Substitutions in a minibinder against a TatD hydrolase

The target is the hydrolase TatD from an unclassified Chloroflexota organism, and the sequence used may be a single domain of it. Its binding site combines an exposed strand edge with nonpolar and polar patches on the surrounding helices and loops.

Target sequence: MQRAVLKRQLALACELELPAILHNRESDEDLRRVVDDTPNSLRGVLHCFLADQAMADWAVARGFYIGVAGPITFQNVRHLPSIVRQIPRDRLLIETDCPYLAPHPMRGKRNEPAYLVHVAEKVAQVLDLPVEELARLTHENACRLFGVQ

Starting 67-residue minibinder: SLSREERVAIVASVVLNAKLGPEGLDEESAEEFMKEVEDGSVEVEEEDDNVSIFRIDGRTFLLVVFS

Backbone model:
Amino acid sequence: MQRAVLKRQLALACELELPAILHNRESDEDLRRVVDDTPNSLRGVLHCFLADQAMADWAVARGFYIGVAGPITFQNVRHLPSIVRQIPRDRLLIETDCPYLAPHPMRGKRNEPAYLVHVAEKVAQVLDLPVEELARLTHENACRLFGVQ
Amino acid sequence: SLSREERVAIVASVVLNAKLGPEGLDEESAEEFMKEVEDGSVEVEEEDDNVSIFRIDGRTFLLVVFS
Repeated sequence: MQRAVLKRQLALACELELPAILHNRESDEDLRRVVDDTPNSLRGVLHCFLADQAMADWAVARGFYIGVAGPITFQNVRHLPSIVRQIPRDRLLIETDCPYLAPHPMRGKRNEPAYLVHVAEKVAQVLDLPVEELARLTHENACRLFGVQ
Repeated sequence: SLSREERVAIVASVVLNAKLGPEGLDEESAEEFMKEVEDGSVEVEEEDDNVSIFRIDGRTFLLVVFS
């Protein structure tokens, strides 16, 4: 990707108030550098978050949402629950990442939209909330970010 | 790099949370939304290796891929 083209697209997104979905495959430093060169008004979400506390802190400080998907349910992904507990509740989203990354107990199967409940149940457990309250909070957050009623 | 289908799936997966009702976990609503995506109601207007622009329900989203 040419960085000049990306910077122009992000600047346009800011002018038009378009939400950005940021897909990161182990490129934390490059993502932060590009976003830090854009206007502070850029709105968006880090999709399927698997990074560390420093990345989460940076994202929250920038006003981004953090998307939590199936990996929160994986026993071998142990770093994520403590990070999720520290994310402000008004910045949290849940995702499925279909057809990939089916949550426990469906791990190893093709992911389906209906499996979002498993992600919600796990995040609710991590936050010590009723699942209905977790679902309401994340739905409100998503509506706020994407402008959907 | 991601295929068009993979990019559409990412955007749909992320937007799905906004499409669910206040109770948040309505399986029927989730399946209905994904059928709309599969039926081609999601429009892709611009695309290169790292940036895609999507339209869903008259709203425009940007997908940025860092690899």

In the starting design, the binder's third strand pairs with the target backbone from P19 to R25. Its first helix and the following loop lie against target I21, H47, H139 and F146, while its second helix reaches target P113 and A114. All structures and outcomes are computed predictions, assessed at the interface rather than measured. Each variant is built from and compared with the incumbent, the best design so far. Residues belong to the binder unless labelled as the target's.

(1) A30S, E46D and V64Q together are expected to reduce affinity. Q64 keeps valine's backbone hydrogen bonds to target I21 and H23, but places a polar amide among target L6, L10 and L22, probably a poor match for these leucines. S30 still meets target P113, and position 46 makes no lasting contact with either side chain. The starting design remains the incumbent.

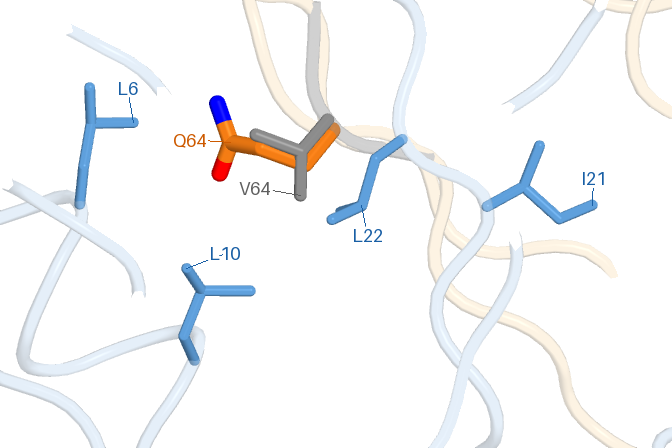
V64Q, with the old side chain in gray, the new one in orange and target L6, L10, I21 and L22 in blue. Each close-up shows one of several predicted models, with close polar atoms joined by dashes; the description keeps to bonds found in a majority of the models.

(2) The variant carrying E6Q, E46N and F66R ranks far lower. R66 forms a salt bridge with target E26 and hydrogen bonds to target N24 and S27, but gives up phenylalanine's packing against target D30, L31 and V34. Q6 hydrogen-bonds to target Y100, and N46 stays off the interface. The new polar bonds apparently cannot replace the lost nonpolar packing.

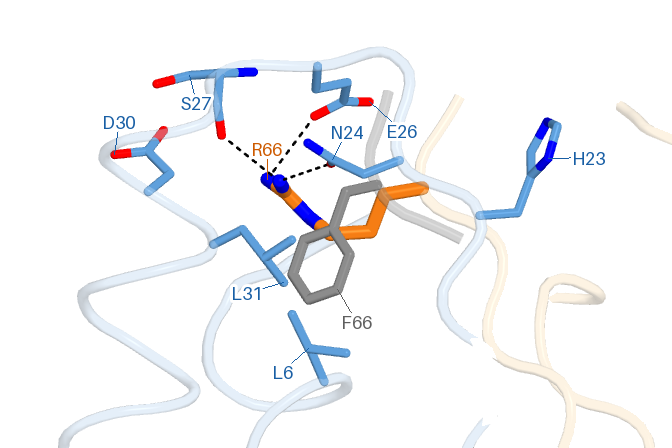
F66R beside target L6, N24, E26, S27 and L31.

(3) With L16A and L63I, predicted binding is reduced. L16 rests against target P113 and L116, whereas alanine only grazes target T96 and L116. I63 preserves the contact with target I21, so the shortened side chain at position 16 is the more evident cause, though the two are not tested separately.

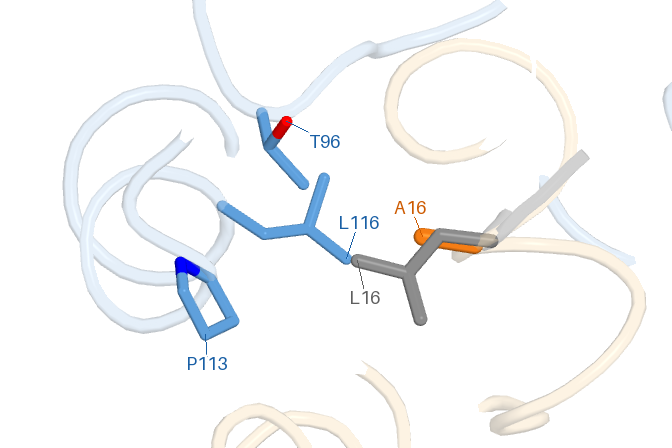
L16A near target T96, P113 and L116.

(4) V15T, A18V and F61D are predicted to destabilize the complex greatly. T15 and V18 both engage target F146, but D61 loses the ring's packing against target P19 and F146. The binder shifts, and R59 loses its hydrogen bond to target G147. A charge in this nonpolar patch is a plausible cause, as is crowding at position 18.

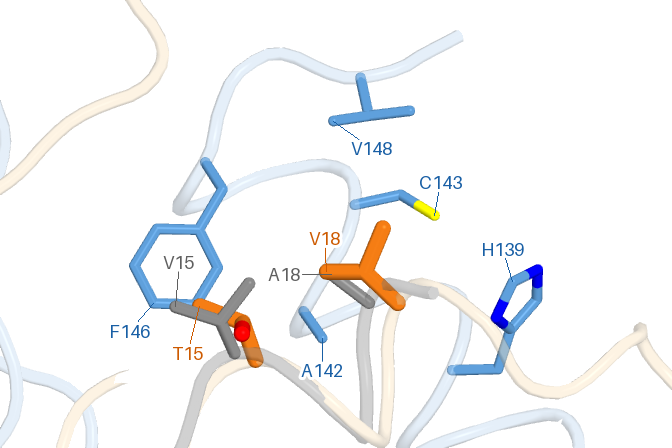
A18V and V15T with target H139, A142, F146 and V148.

(5) V14S with G21A leaves predicted binding essentially unchanged. Serine keeps the contact with target I21, loses target F146, and replaces packing against target H47 and E95 with hydrogen bonds, perhaps an even trade. Position 21 only brushes target H139 before and after. Neither substitution is retained.

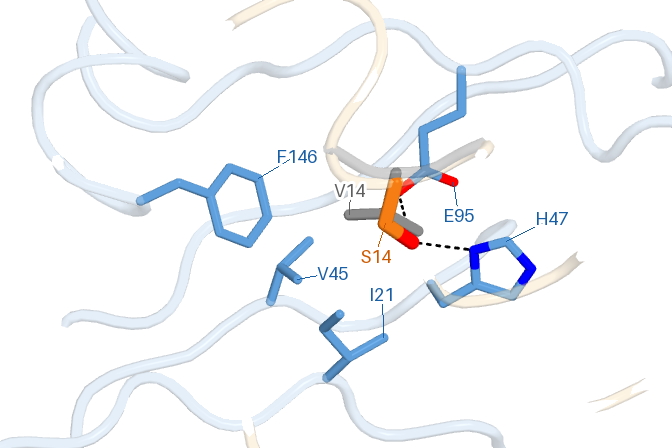
V14S among target I21, H47, E95 and F146.

(6) G24A alone is expected to enhance affinity. The loop glycine has no persistent contact, and alanine only just reaches target L116. Nearby, N17 moves its hydrogen bond from target I94 to target T138, but this also happens in variant 5 without benefit. The contacts therefore explain little, although alanine may help by restricting the loop's flexibility. This variant becomes the incumbent.

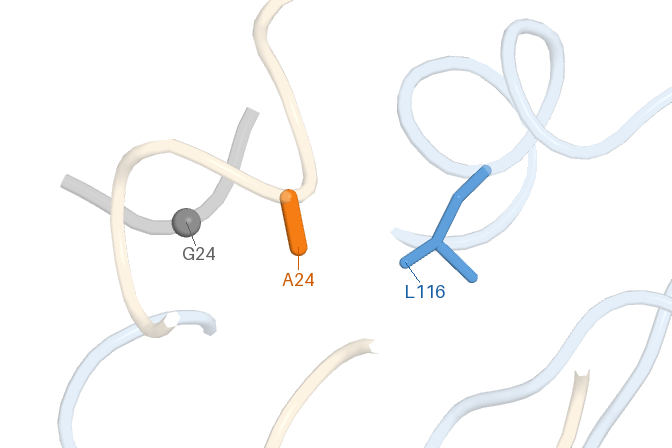
G24A near target L116, with the old binder overlaid on the new pose.

(7) Adding A9Q and V11G gives a design predicted to bind more weakly. Q9 loses alanine's slight contact with target C98, and G11 gives up most of valine's contact with target I21. Glycine also tends to destabilize helices, which may add to the cost in the first helix.

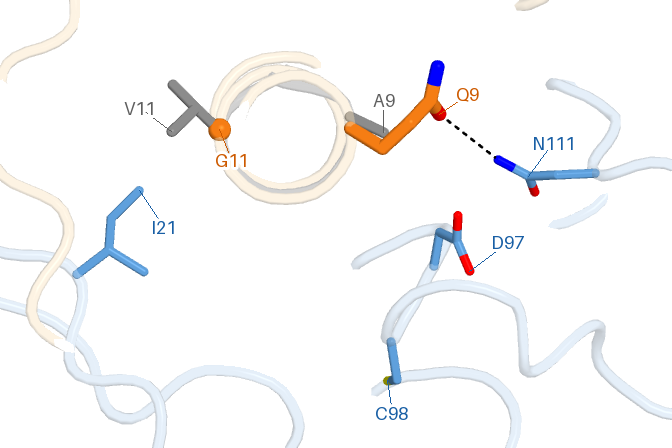
A9Q and V11G with target I21, D97 and C98.

(8) E6I, A24I and R59Q together rank far below the incumbent. Both isoleucines add packing, I6 with target P99 and I24 with target I94, L116 and A135. However, Q59 lacks arginine's hydrogen bond to the backbone of target G147, and L25 moves from target L116 to target V131. Either change could outweigh the added nonpolar contact.

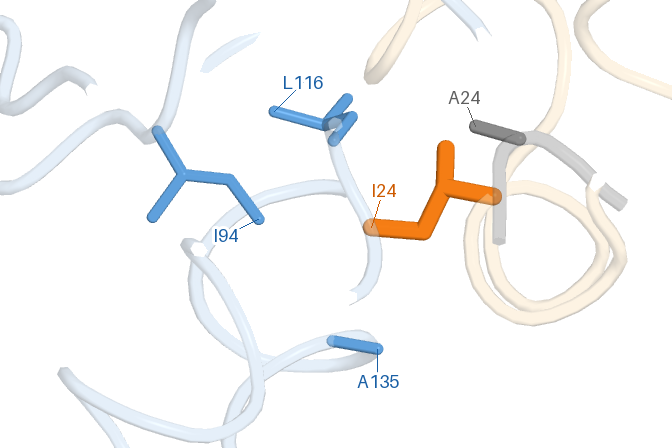
A24I beside target I94, L116 and A135.

(9) Predicted binding is sharply reduced by A18M with L63A. M18 extends beyond target A142 to target C143 and F146, while A63 scarcely reaches target I21, against which leucine rests. V14 also loses target I21 and H47. The pair seems to loosen the region where the binder's first helix and third strand meet the target together.

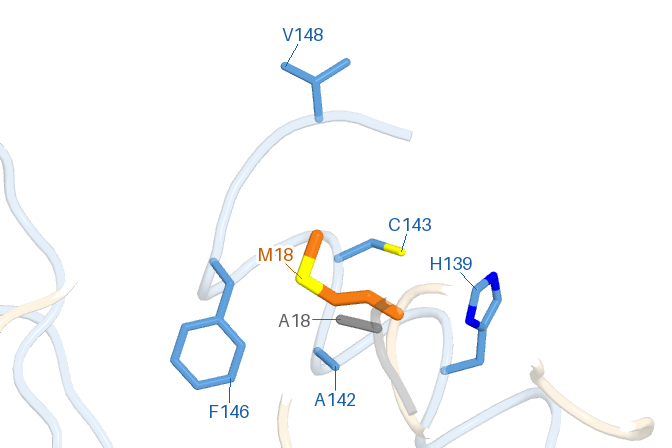
A18M with target H139, A142, C143 and F146.

(10) A24P, F66A and S67L are expected to reduce affinity substantially. A66 maintains the strand pairing and touches target L31, but no longer reaches target L6 or V34. L67 exchanges a hydrogen bond to target S27 for packing against target Q2 and R25, and P24 loses the light contact with target L116. As in variant 2, backbone pairing appears insufficient without the ring at position 66.

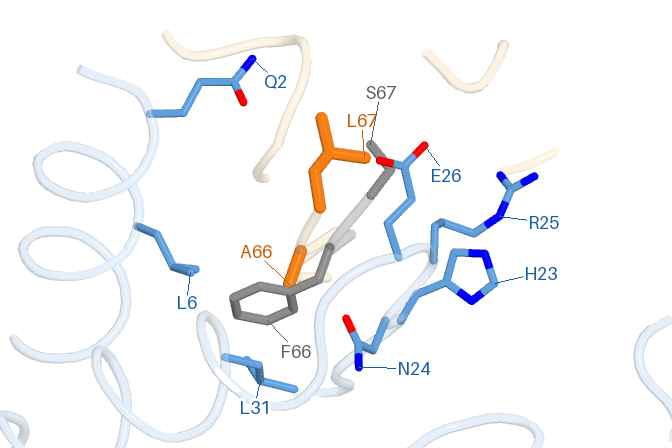
F66A and S67L near target Q2, L6, R25 and L31.

(11) The V51R and F61R variant ranks lower. R51 adds a hydrogen bond to target Q9 and reaches target L12, but R61 leaves target P19 and F146 for target L18. The binder moves, and L62 loses its backbone pairing with target P19. Since either charge at position 61 accompanies a shifted pose, phenylalanine probably helps to seat the strand.

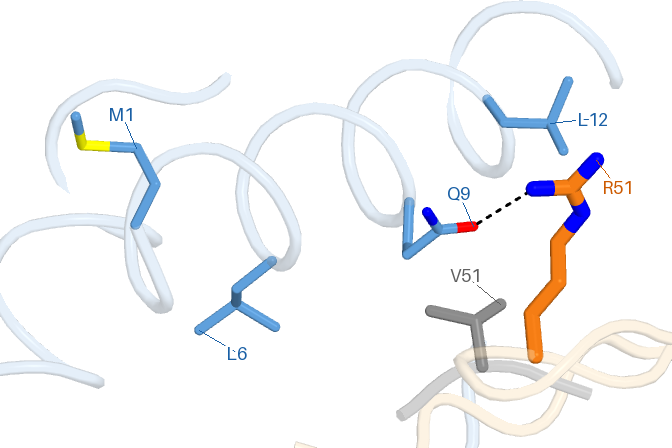
V51R beside target L6, Q9 and L12.

(12) With N17A and V64T, the binder is predicted to bind much more weakly. A17 bonds to target H139 through its backbone but loses asparagine's hydrogen bond to target T138. T64 stays paired with the target strand, yet loses target L22 and brings a hydroxyl into nonpolar surroundings. Both the smaller loop residue and the more polar strand residue may contribute.

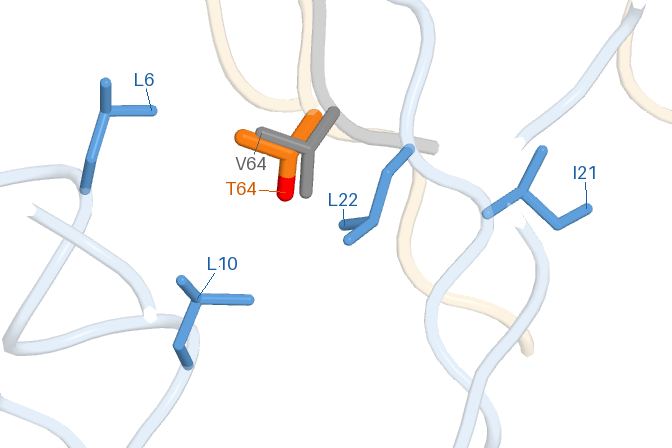
V64T among target L6, L10, I21 and L22.

(13) E6V, F66I and S67Q are predicted to destabilize the complex. V6 adds contact with target P99, whereas Q67 loses the hydrogen bond to target S27. I66 meets target D30 and L31 but misses target L6 and V34, suggesting that this position needs phenylalanine's reach as well as its nonpolar character.

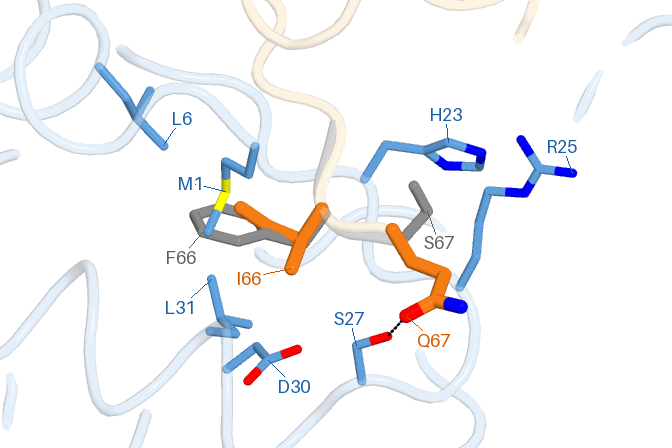
F66I and S67Q with target L6, R25, S27, D30 and L31.

(14) V15M by itself ranks lower. Methionine lies against target F146 as valine does, while V11 loses target I21 and L62 gains target L18. The longer side chain may disturb the seating of the first helix, but the contacts offer no clear explanation.

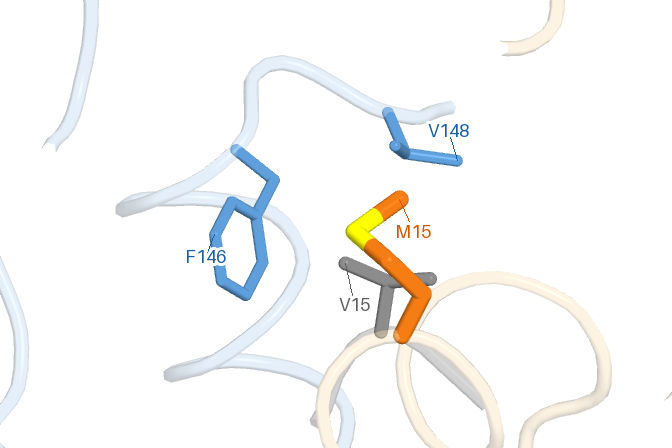
V15M near target F146 and V148.

(15) S13L with N17M improves predicted binding. Serine touches target T96, whereas L13 reaches target I21, E95 and F146. M17 gives up the hydrogen bond to target T138 but lies among target I94, A135, T138 and H139, bonding to the last through its backbone. Larger nonpolar side chains probably fill this surface better, although their separate effects are unknown. Both join G24A in the incumbent.

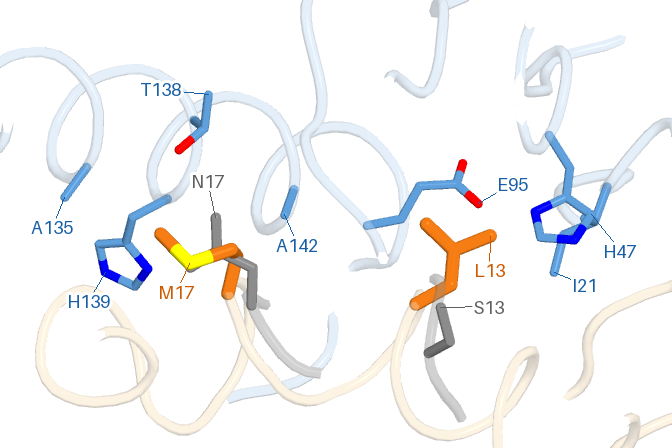
N17M and S13L with target I21, E95, A135, T138 and H139.

(16) A large reduction in affinity is expected from E6D with M34Q. In the incumbent, E6 forms a salt bridge with target R25, which the shorter aspartate replaces with a hydrogen bond to target Y100. Q34 makes fuller contact with target P113 than methionine does. The lost salt bridge may matter, as may a more polar residue in the second helix.

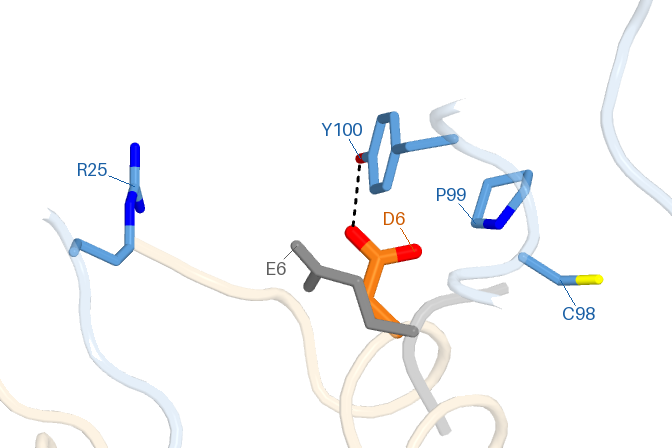
E6D beside target R25, P99 and Y100.

(17) The combination of E6M, R59W and L62W ranks far lower. It removes the side chains that form a salt bridge with target R25 and a hydrogen bond to target G147, and adds bulk where the binder pairs with target P19 and I21. The prediction cannot place this variant reliably, so its new contacts and the cause of the decline remain uncertain.

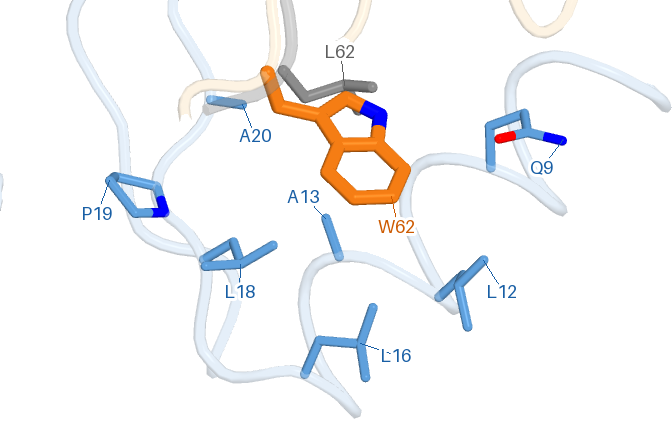
L62W with target Q9, L12, L18, P19 and A20.

(18) E31R, N50R and V51T yield a binder predicted to bind more tightly. E31, in the second helix, has no stable partner, whereas R31 forms a salt bridge with target E112 and rests against target A114. R50 packs against target Q2 and L6, where asparagine only skims the former, and T51 keeps the contact with target Q9. Charge pairing and added packing plausibly both help. All three substitutions pass into the incumbent.

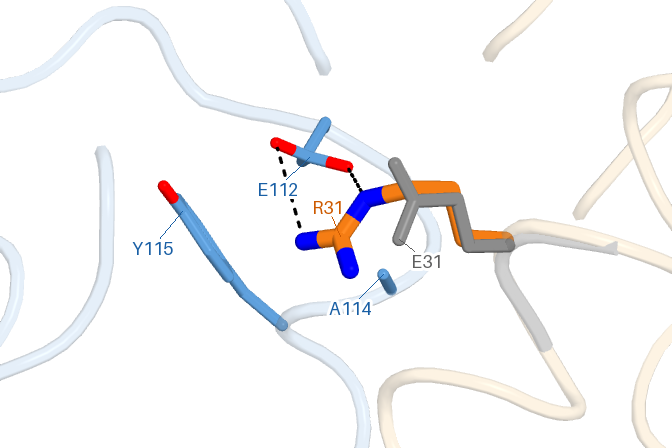
E31R near target E112, A114 and Y115.

(19) R31A with R59V is predicted to destabilize the complex severely. A31 cannot form the salt bridge with target E112. V59 touches target F146 but loses arginine's hydrogen bond to that residue's backbone, along with its packing against target G147 and V148. Either arginine, or both, may be important, and the incumbent is kept.

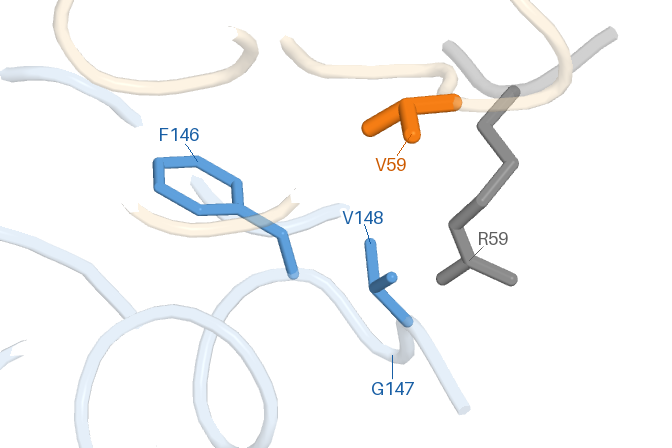
R59V beside target F146, G147 and V148.

The best design overall is variant 18, which carries S13L, N17M, G24A, E31R, N50R and V51T. It ranks far higher than the starting design, and its interface is predicted with confidence.

Final sequence: SLSREERVAIVALVVLMAKLGPEALDEESAREFMKEVEDGSVEVEEEDDRTSIFRIDGRTFLLVVFS

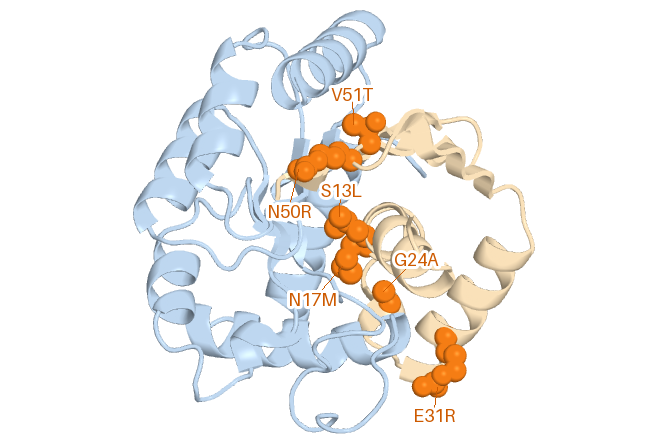
The final complex, with the target in pale blue, the binder in pale orange and side chains that differ from the start as orange spheres.

The predictions favor a binder that pairs a strand with target P19 to R25 and supports it with nonpolar side chains: phenylalanine at 61 and 66, leucine at 63 and valine at 64. In the first helix and adjoining loop, they favor sizeable nonpolar residues at 13, 16 and 17, which together cover target I21, F146, P113, L116 and I94. Valine appears to suit positions 11 and 15, and alanine 18 and 24, while position 14 tolerates serine. Around this core, long charged side chains are favored where they have partners: R31 with target E112, R59 with the target backbone at F146 or G147, and E6 near target R25 and Y100.

The predictions disfavor charge at 61 or 66, polar residues at 64, smaller side chains at 11, 16, 63 or 66, and extra bulk at 15 or 18, even when new contacts appear. Only G24A and V15M are tested alone, so the other preferences are inferred from combined substitutions.